The target is a flavodoxin domain-containing protein from Ornithinibacillus caprae.

Target sequence: MFIENGGDLNTIIIYATKHGTVEKAVSLLKRNLKGNIIIANVNKHVPSLEIFDTVIIGGSIYYGKVQKELTQYMKKNSRLLLTKRLGLFLCAGHPNPQQRKIEMENAFPKEILEHALLTSSPT

Starting minibinder sequence: MSKEEIREIVELVESLLEIAKALGLIKDMRVALANFIRAVKQLISSKKERIELLKSIIEHLEKKGFSKKDIDIYKKMLEKEEQ

Folding the sequences together gives this model.
Amino acid sequence: MFIENGGDLNTIIIYATKHGTVEKAVSLLKRNLKGNIIIANVNKHVPSLEIFDTVIIGGSIYYGKVQKELTQYMKKNSRLLLTKRLGLFLCAGHPNPQQRKIEMENAFPKEILEHALLTSSPT
Amino acid sequence: MSKEEIREIVELVESLLEIAKALGLIKDMRVALANFIRAVKQLISSKKERIELLKSIIEHLEKKGFSKKDIDIYKKMLEKEEQ
């Protein structure tokens, strides 16, 4: 018999959004995810990362840039983020695959990008 | 909702579900995607725009090589909207 620990699946999704599309998508995704899921807009209140095992971070690209608040958050919290299971995403990137790779490299600090278990940019 | 916004949503769905699956957060990708698209459709008040969303999703999934069984879920949703 396996003992189930409800705290093992504590996930926070931290996002930046300009027009609300990312926020809506993340809120709807939450319905289909296992575990305790908290979503947080980086421009509002983001709870302490201490209780979360898993972090998903991302947002929209506009004019080749992610919102600086997302970048600032990642830099400020990099030490803790490097201890987590980490997923990264960007939305509305350039259609050219090589440019999308550059967008990922520009959006996420190098240490965060190298640590992430999975990075995804739409093709 | 504009066609650009629809494309953005479809691309975001693919990205987020792939990440969530890799992190062990999804039981069944087929169900999760269908539930997600069904929920996004509810954000669209115009029947014409909901039909355009579903057509865009079907085209995108065919392009990505999803199975006919997986895509058929969305074709059935489209048929219901067109009634």
């Amino acid at each position: 018999m396996f003992i189930e620990n409800g705290g093992d699946l504590n996930t926070i999704i931290i996002y930046a959004t300009k027009h609300g599309t990312v926020e809506k998508a993340v809120s709807l995704l939450k319905r289909n995810l296992k575990g305790n899921i908290i979503i947080a807009n980086v421009n509002k209140h983001v709870p302490s990362l201490e209780i979360f095992d898993t972090v998903i971070i991302g947002g929209s690209i506009y004019y080749g840039k992610v919102q600086k608040e997302l970048t600032q958050y990642m830099k400020k919290n990099s030490r803790l983020l490097l201890t987590k299971r980490l997923g990264l995403f960007l939305c509305a990137g350039h259609p050219n695959p090589q440019q999308r790779k550059i967008e990922m490299e520009n959006a996420f600090p190098k240490e965060i990008l190298e640590h992430a278990l999975l990075t995804s940019s739409p093709t | 909702m504009s066609k650009e916004e629809i494309r953005e949503i479809v691309e975001l769905v693919e990205s987020l579900l792939e990440i969530a699956k890799a992190l062990g957060l999804i039981k069944d990708m087929r169900v999760a995607l269908a539930n997600f698209i069904r929920a996004v459709k509810q954000l669209i008040s115009s029947k014409k725009e909901r039909i355009e969303l579903l057509k865009s999703i079907i085209e995108h999934l065919e392009k990505k090589g999803f199975s006919k069984k997986d895509i058929d879920i969305y074709k059935k949703m489209l048929e219901k909207e067109e009634q």

Every structure and binding outcome described here was predicted by computation, and none was measured.

The first mutant of the binder, E11→L + I19→Y + L23→E + L25→V, had a much lower predicted affinity than the starting design, which remained the working design. It could not be placed reliably on the target, so only the old contacts offered clues. Binder I19 and L23, in the first helix, had rested on a largely nonpolar patch of target strands around I56. A bulky tyrosine and a charged glutamate may have suited that patch poorly, although no single substitution could be blamed.

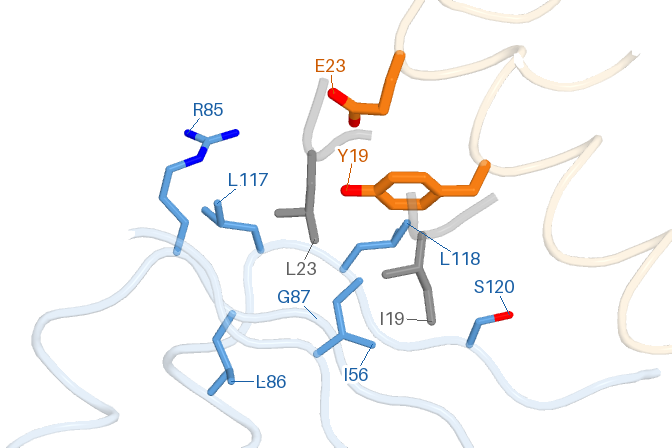
I19→Y and L23→E laid onto the earlier design's pose near target I56, R85 and G87, with old side chains in gray, new ones in orange and target residues in blue. Dashes in these pictures mark polar contacts in a single prediction; the discussion ignores those that don't recur across predictions.

F36→W was predicted to stabilize the complex and became part of the working design. In the binder's second helix, F36 had lain against A25, L28 and L29 of a target helix. Tryptophan kept the leucine contacts and formed a hydrogen bond to the backbone of target A25. Its ring carries an NH that phenylalanine lacks, so it probably helped by adding a polar link while still covering nonpolar surface.

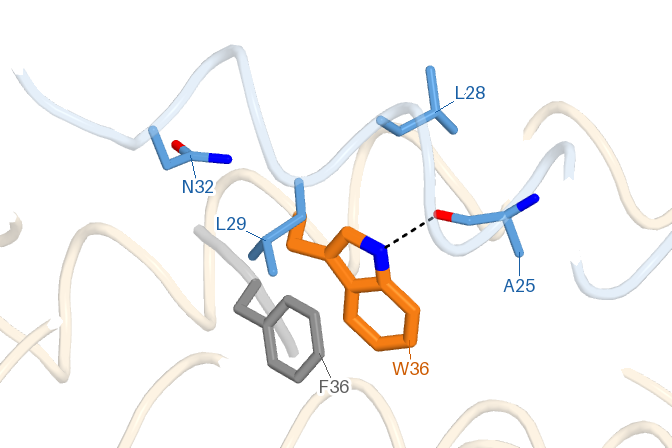
F36→W beside target A25, L28, L29 and N32.

With S15→G, predicted affinity was essentially unchanged, and the substitution was not adopted. The serine, in the binder's first helix, had touched target F89 and P122, whereas glycine only grazed F89. That the side chain could be removed at no clear cost suggested that its contacts had contributed little.

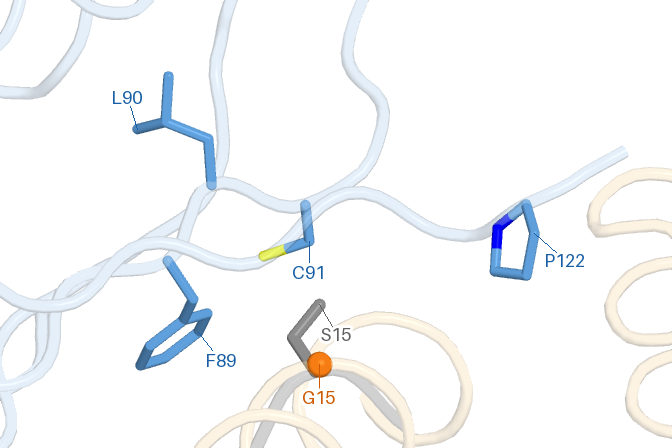
S15→G near target F89, C91 and P122.

E5→Y lowered predicted affinity, so the glutamate stayed. Near the start of the first helix, binder E5 had contacted target H19 and V22 and made a hydrogen bond to T21. Tyrosine kept only the H19 contact, and the nearby bond from binder E8 to target T17 also disappeared. A flexible acidic side chain seemed to serve this polar end of the site better than a rigid ring.

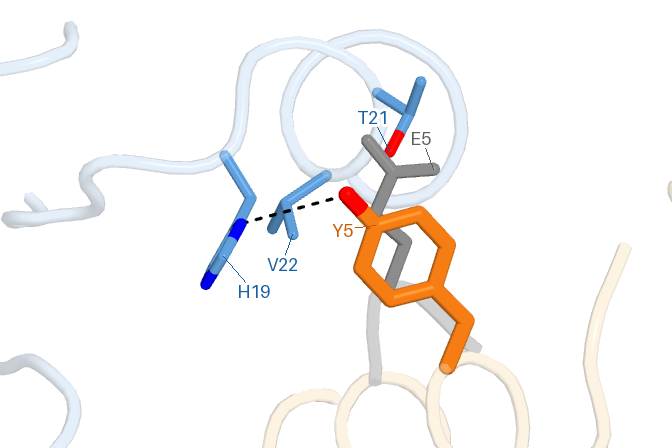
E5→Y with target H19, T21 and V22.

The mutant L23→F had a higher predicted affinity and took over as the working design. Leucine, at the end of the binder's first helix, had touched target I56 and L117 and formed a backbone hydrogen bond to R85. Phenylalanine gave up that bond and the L117 contact in this model, but spread across T54, I56, R85, G87 and L118. Because glycine has no side chain, target G87 plausibly left room for a broad, flat ring to settle against the strands.

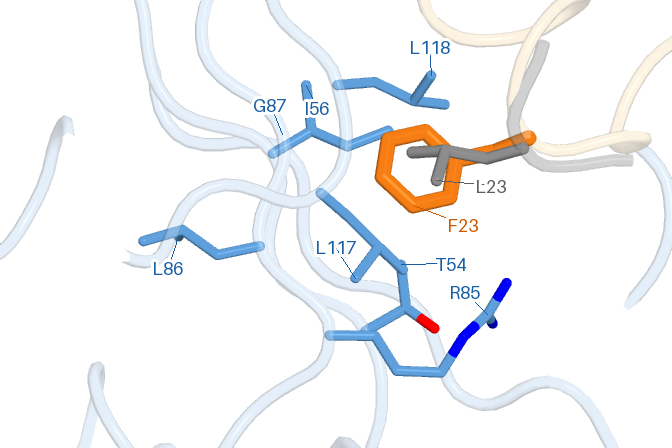
L23→F among target T54, I56, R85, G87, L117 and L118.

E5→Y + L12→M + V13→N + E18→I was predicted to destabilize the complex greatly and was discarded. All these positions lay in the binder's first helix. The tyrosine did bond to target T21 this time, methionine exchanged a contact with target Y15 for one with F89, and isoleucine lost the glutamate's contact with target P122. Asparagine brought a polar amide close to the nonpolar target V26 and L29. That mismatch may have added to the cost already seen for E5→Y, but the effects could not be separated.

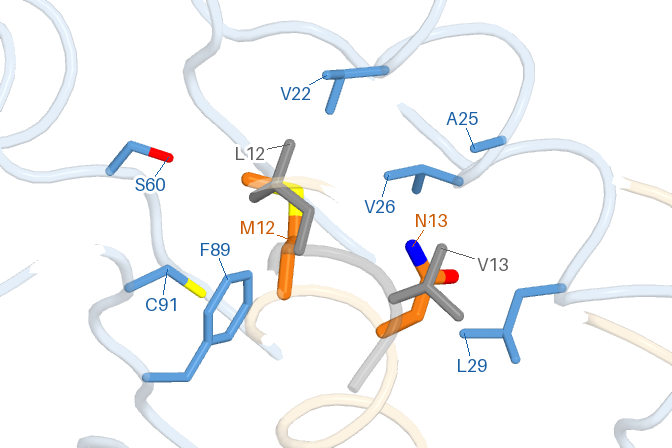
L12→M and V13→N near target V26, L29, F89 and C91.

Predicted affinity fell with A32→F, which was not kept. Alanine in the binder's second helix had touched only target N32, and phenylalanine reached L29 and L33 as well. Elsewhere the contacts were reshuffled, with binder L12 losing target V26 and binder I19 losing target F89, while other pairs formed. The ring may have nudged the binder out of its former fit, a reminder that more contact at one position need not benefit the whole interface.

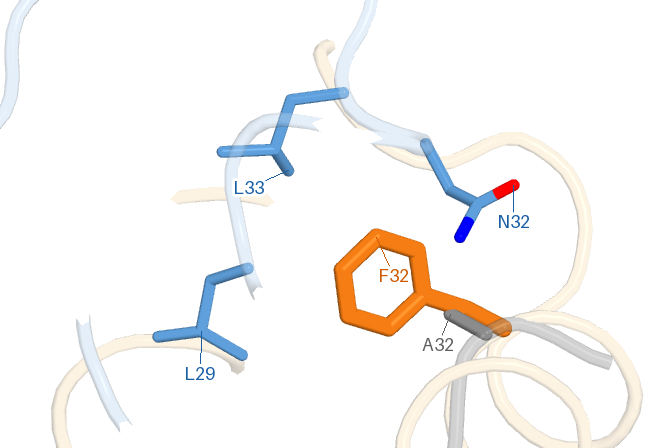
A32→F next to target L29, N32 and L33.

I19→M was predicted neither to stabilize nor to destabilize the complex appreciably, and the working design retained isoleucine. Both side chains reached from the binder's first helix to target I56, F89 and L118. Methionine added G87 while letting go of T119 and S120. This patch apparently accepted either a branched or an unbranched nonpolar side chain of moderate size.

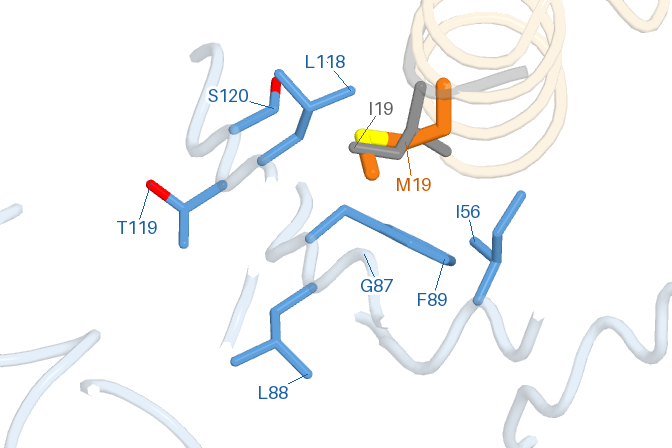
I19→M facing target I56, G87, F89, L118, T119 and S120.

F23→Y left predicted affinity about where it was, so phenylalanine remained. Tyrosine covered much the same target surface, including T54, I56, G87 and L118, lost the contact with R85 and made a hydrogen bond to the backbone of G87. The shared aromatic ring was probably what mattered. A hydroxyl must shed water to enter an interface, and the new bond may only have repaid that cost.

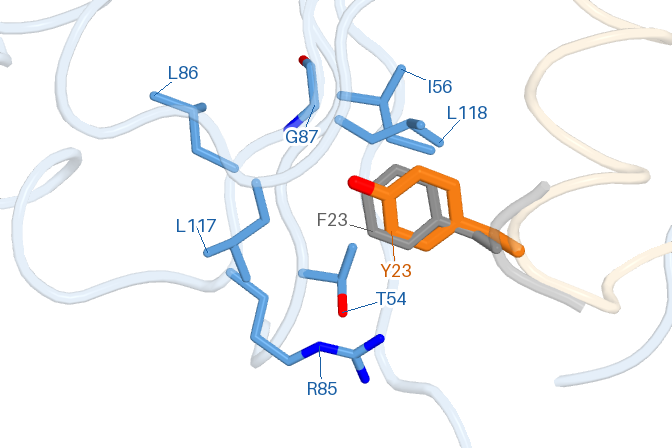
F23→Y with target T54, I56, R85, G87 and L118.

L25→Q was predicted to destabilize the complex and was set aside. In the loop after the binder's first helix, L25 had touched target I37 and shared a backbone-to-backbone hydrogen bond with target K34. Glutamine preserved both and added a hydrogen bond to target T11, so the contacts alone did not explain the decline. Possibly a polar amide was less comfortable than leucine in this partly nonpolar spot.

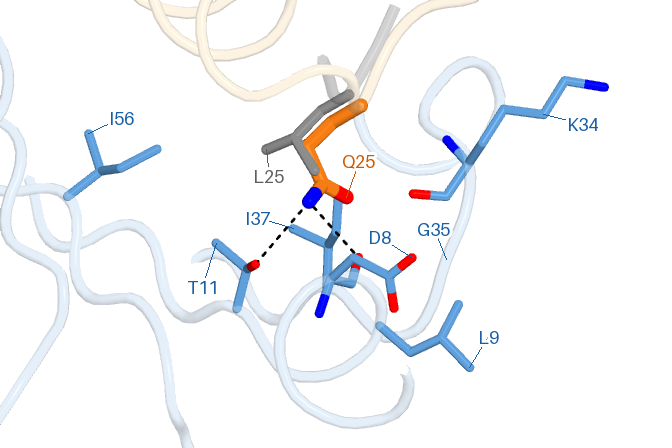
L25→Q near target T11, K34 and I37.

For L12→I + S15→T + F23→Y + K64→R, predicted affinity was lower, and the working design stood. Isoleucine met the same target residues as leucine had, namely Y15, V26 and C91. Threonine kept target F89 but lost C91, and tyrosine lost target L118 while bonding to the backbone of L86. Arginine, in the binder's third helix, moved closer to target P122. These modest changes pointed to no clear cause, and F23→Y had been neutral by itself.

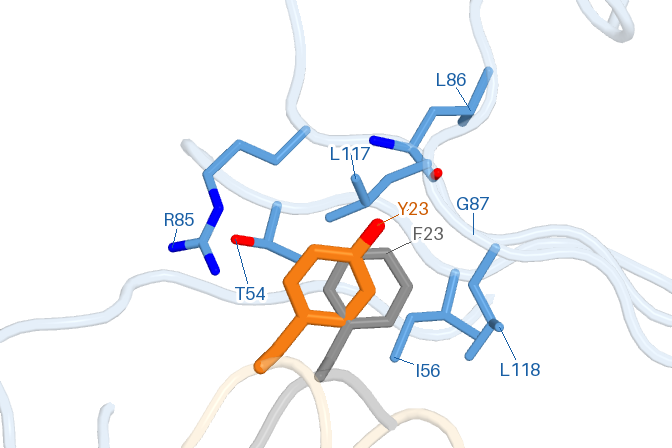
F23→Y beside target T54, I56, R85, L86 and G87.

L12→I + S15→G + L16→A + N35→L raised predicted affinity, and the whole set entered the working design. In the binder's first helix, isoleucine kept target Y15 and V26 and traded C91 for F89. Glycine made only glancing contact, and alanine kept target F89 while releasing I13 and L29. In the second helix, leucine lay against target N32, to which asparagine had been hydrogen bonded.

Farther away, binder E4 and E8 gained contact with target Y62, with E8 forming a hydrogen bond. Smaller side chains at binder positions 15 and 16 may have let the helix seat itself differently over target F89. Credit belonged to the combination, however, since S15→G alone had been neutral and L12→I had also appeared in the preceding mutant.

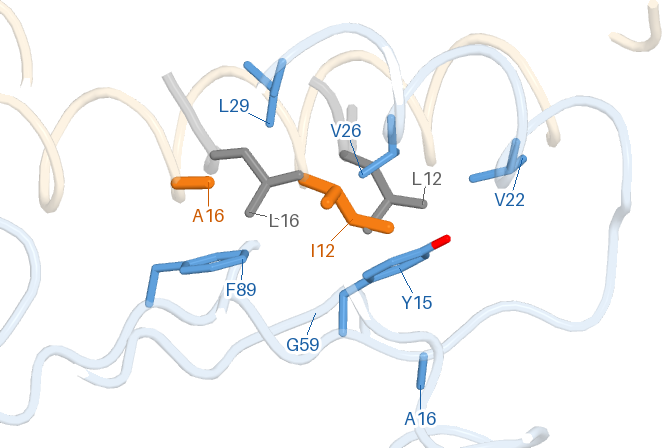
L12→I and L16→A near target Y15, V26, L29 and F89.

V13→M + A20→V + F23→V + L25→Y gave a far lower predicted affinity and was dropped. The prediction did not settle on a trustworthy arrangement, leaving the new contacts unknown. In the working design, binder F23 had spanned target T54, I56, R85, L86, G87 and L117 and had regained the backbone hydrogen bond to R85. Valine was probably too small to cover that surface, while the enlarged side chains at the other positions may have caused crowding.

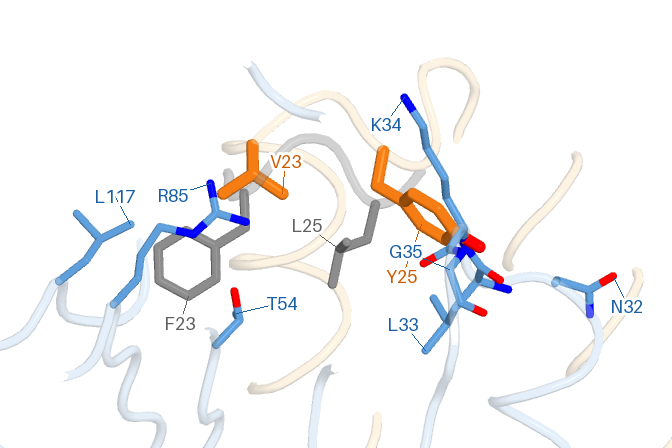
L25→Y and F23→V laid onto the earlier design's pose near target K34, T54, R85 and L117.

On its own, L25→N was predicted to destabilize the complex severely, and leucine was retained. The binder's leucine had rested against target T11 while its backbone bonded to that of K34. Asparagine made a hydrogen bond to T11, but the link to K34 vanished and the binder shifted on the target, with binder I12 and V13 both losing target V26. As with glutamine, a bond to T11 brought no net benefit. The larger penalty here may have reflected the loss of the backbone link.

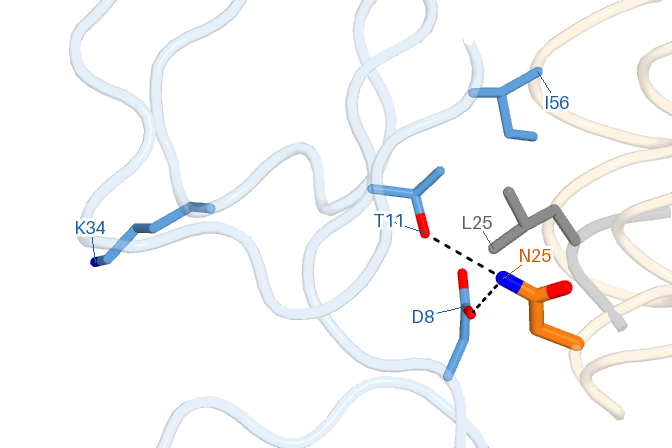
L25→N with target D8, T11, K34 and I56.

Predicted affinity dropped sharply for R7→K + I12→L + F23→N + L25→F, leaving the working design as it was. No dependable model of the complex emerged. Binder R7, in the first helix, had both lain against target Y62 and hydrogen bonded to it, while F23 and L25 had held the far end of that helix and the following loop. Disturbing both ends together may have been too much, though the share of each substitution was unknown.

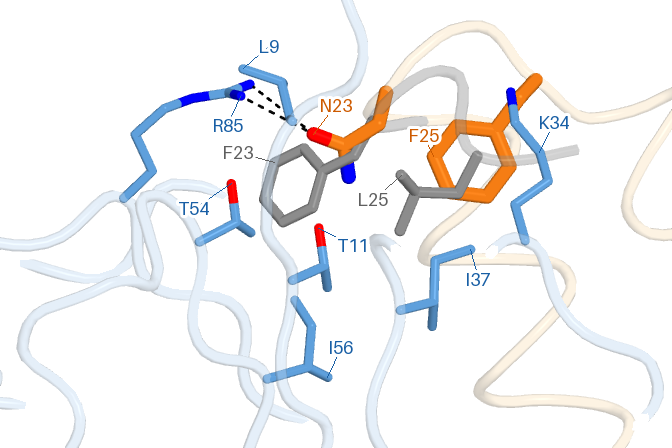
F23→N and L25→F near target T11, K34, T54, I56 and R85.

R7→K + I12→L + A16→L + F23→L also had a much lower predicted affinity and was not carried forward. Lysine made no lasting contact with the target, so the arginine's hold on Y62 was gone, and binder E4 lost that residue too. The leucines restored the starting residues. Those at binder positions 12 and 16 touched more of the target, but L23 no longer reached target T54, L86 or G87. The decline was consistent with the earlier benefit of F23 and with a role for target Y62, without isolating either.

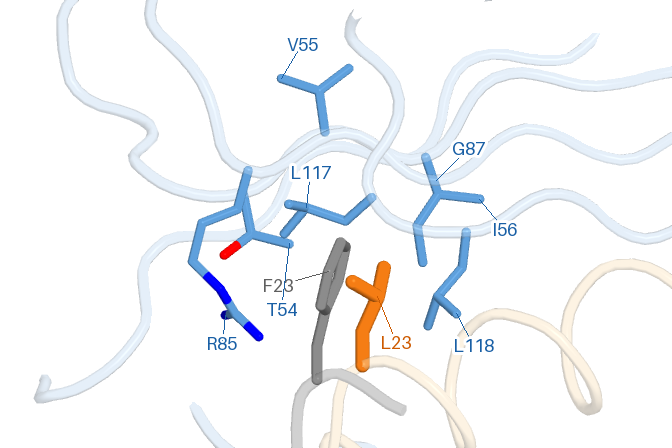
F23→L among target T54, I56, R85, G87 and L117.

The single substitution F23→N was predicted to destabilize the complex strongly, so the ring stayed. Asparagine made a hydrogen bond to target R85 but surrendered all of the phenylalanine's packing across T54, I56, L86, G87 and L117. A small polar side chain probably left this surface poorly covered. The result also suggested that F23→N could have accounted for much of the loss in the earlier combination that contained it.

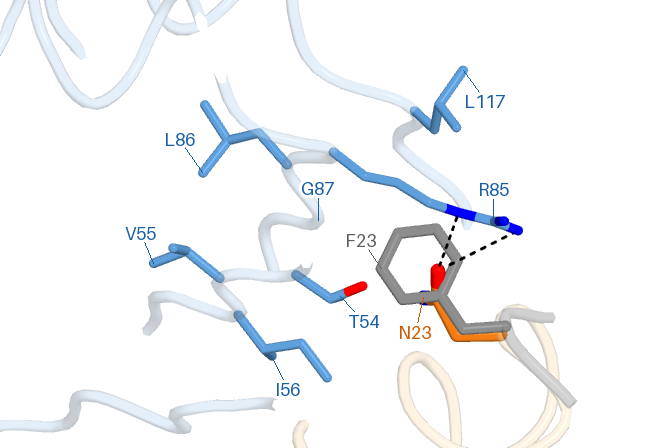
F23→N facing target T54, I56, R85, L86, G87 and L117.

With E4→K + V13→A + E18→V + L43→F, predicted affinity was far lower, and none of the substitutions was kept. In the binder's first helix, lysine still touched target Y62 despite the reversed charge, alanine lost target V26 and valine lost target T119. In the second helix, phenylalanine added target A25 to the leucine's contacts with K24 and L28, but binder A39 and V40 came away from L28. The ring may have propped that helix off the target, although the other substitutions could equally have contributed.

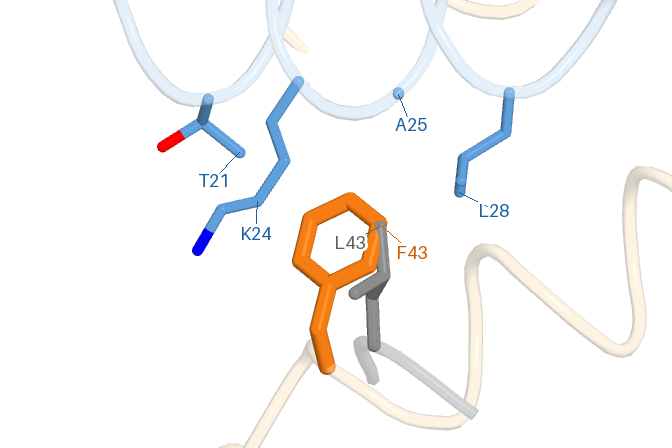
L43→F beside target T21, K24, A25 and L28.

A16→P was predicted to destabilize the complex markedly and was rejected. Proline touched target F89 just as alanine had, yet binder E4 and E8 lost their packing against target Y62, and binder E11 lost its hydrogen bond to target S60. Proline has no backbone NH to continue a helix's hydrogen bonding. It probably distorted the middle of the binder's first helix, with consequences several turns away.

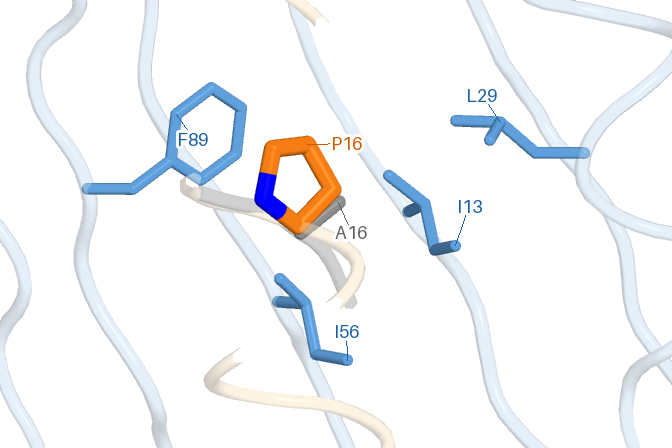
A16→P near target I13, L29, I56 and F89.

The best design overall was therefore the working design that carried L12→I + S15→G + L16→A + L23→F + N35→L + F36→W. Its predicted affinity was much higher than that of the starting design, and its interface was modelled with confidence.

Final sequence: MSKEEIREIVEIVEGALEIAKAFGLIKDMRVALALWIRAVKQLISSKKERIELLKSIIEHLEKKGFSKKDIDIYKKMLEKEEQ

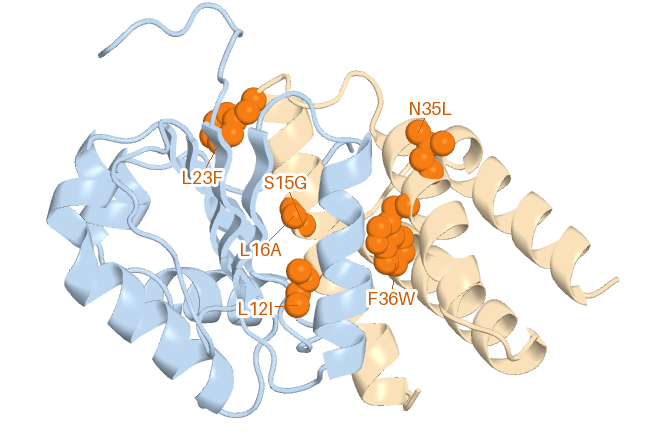
The final complex, with the target in pale blue, the binder in pale orange and side chains that differ from the start as orange spheres.

Taken together, the predictions favor a binder that presents aromatic side chains at two places. At binder position 23, phenylalanine or tyrosine covers the target strands around T54, I56 and G87 better than leucine, and far better than asparagine. At position 36, tryptophan lies against target L28 and L29 while bonding to the backbone of A25. They also favor leucine at position 25, with its backbone bonded to target K34, and isoleucine or methionine at position 19, facing target I56 and F89.

Along the binder's first helix, the predictions favor glutamate over tyrosine at position 5, near target T21. With support only from combined substitutions, they also lean toward nonpolar residues at 12 and 13 against target V26, small ones at 15 and 16 over target F89, R7 and E8 reaching target Y62, and leucines at 35 and 43 in the second helix. They disfavor proline at 16, a bulky ring at 32 and polar amides at 23 or 25, where a new hydrogen bond did not make up for replacing a nonpolar side chain.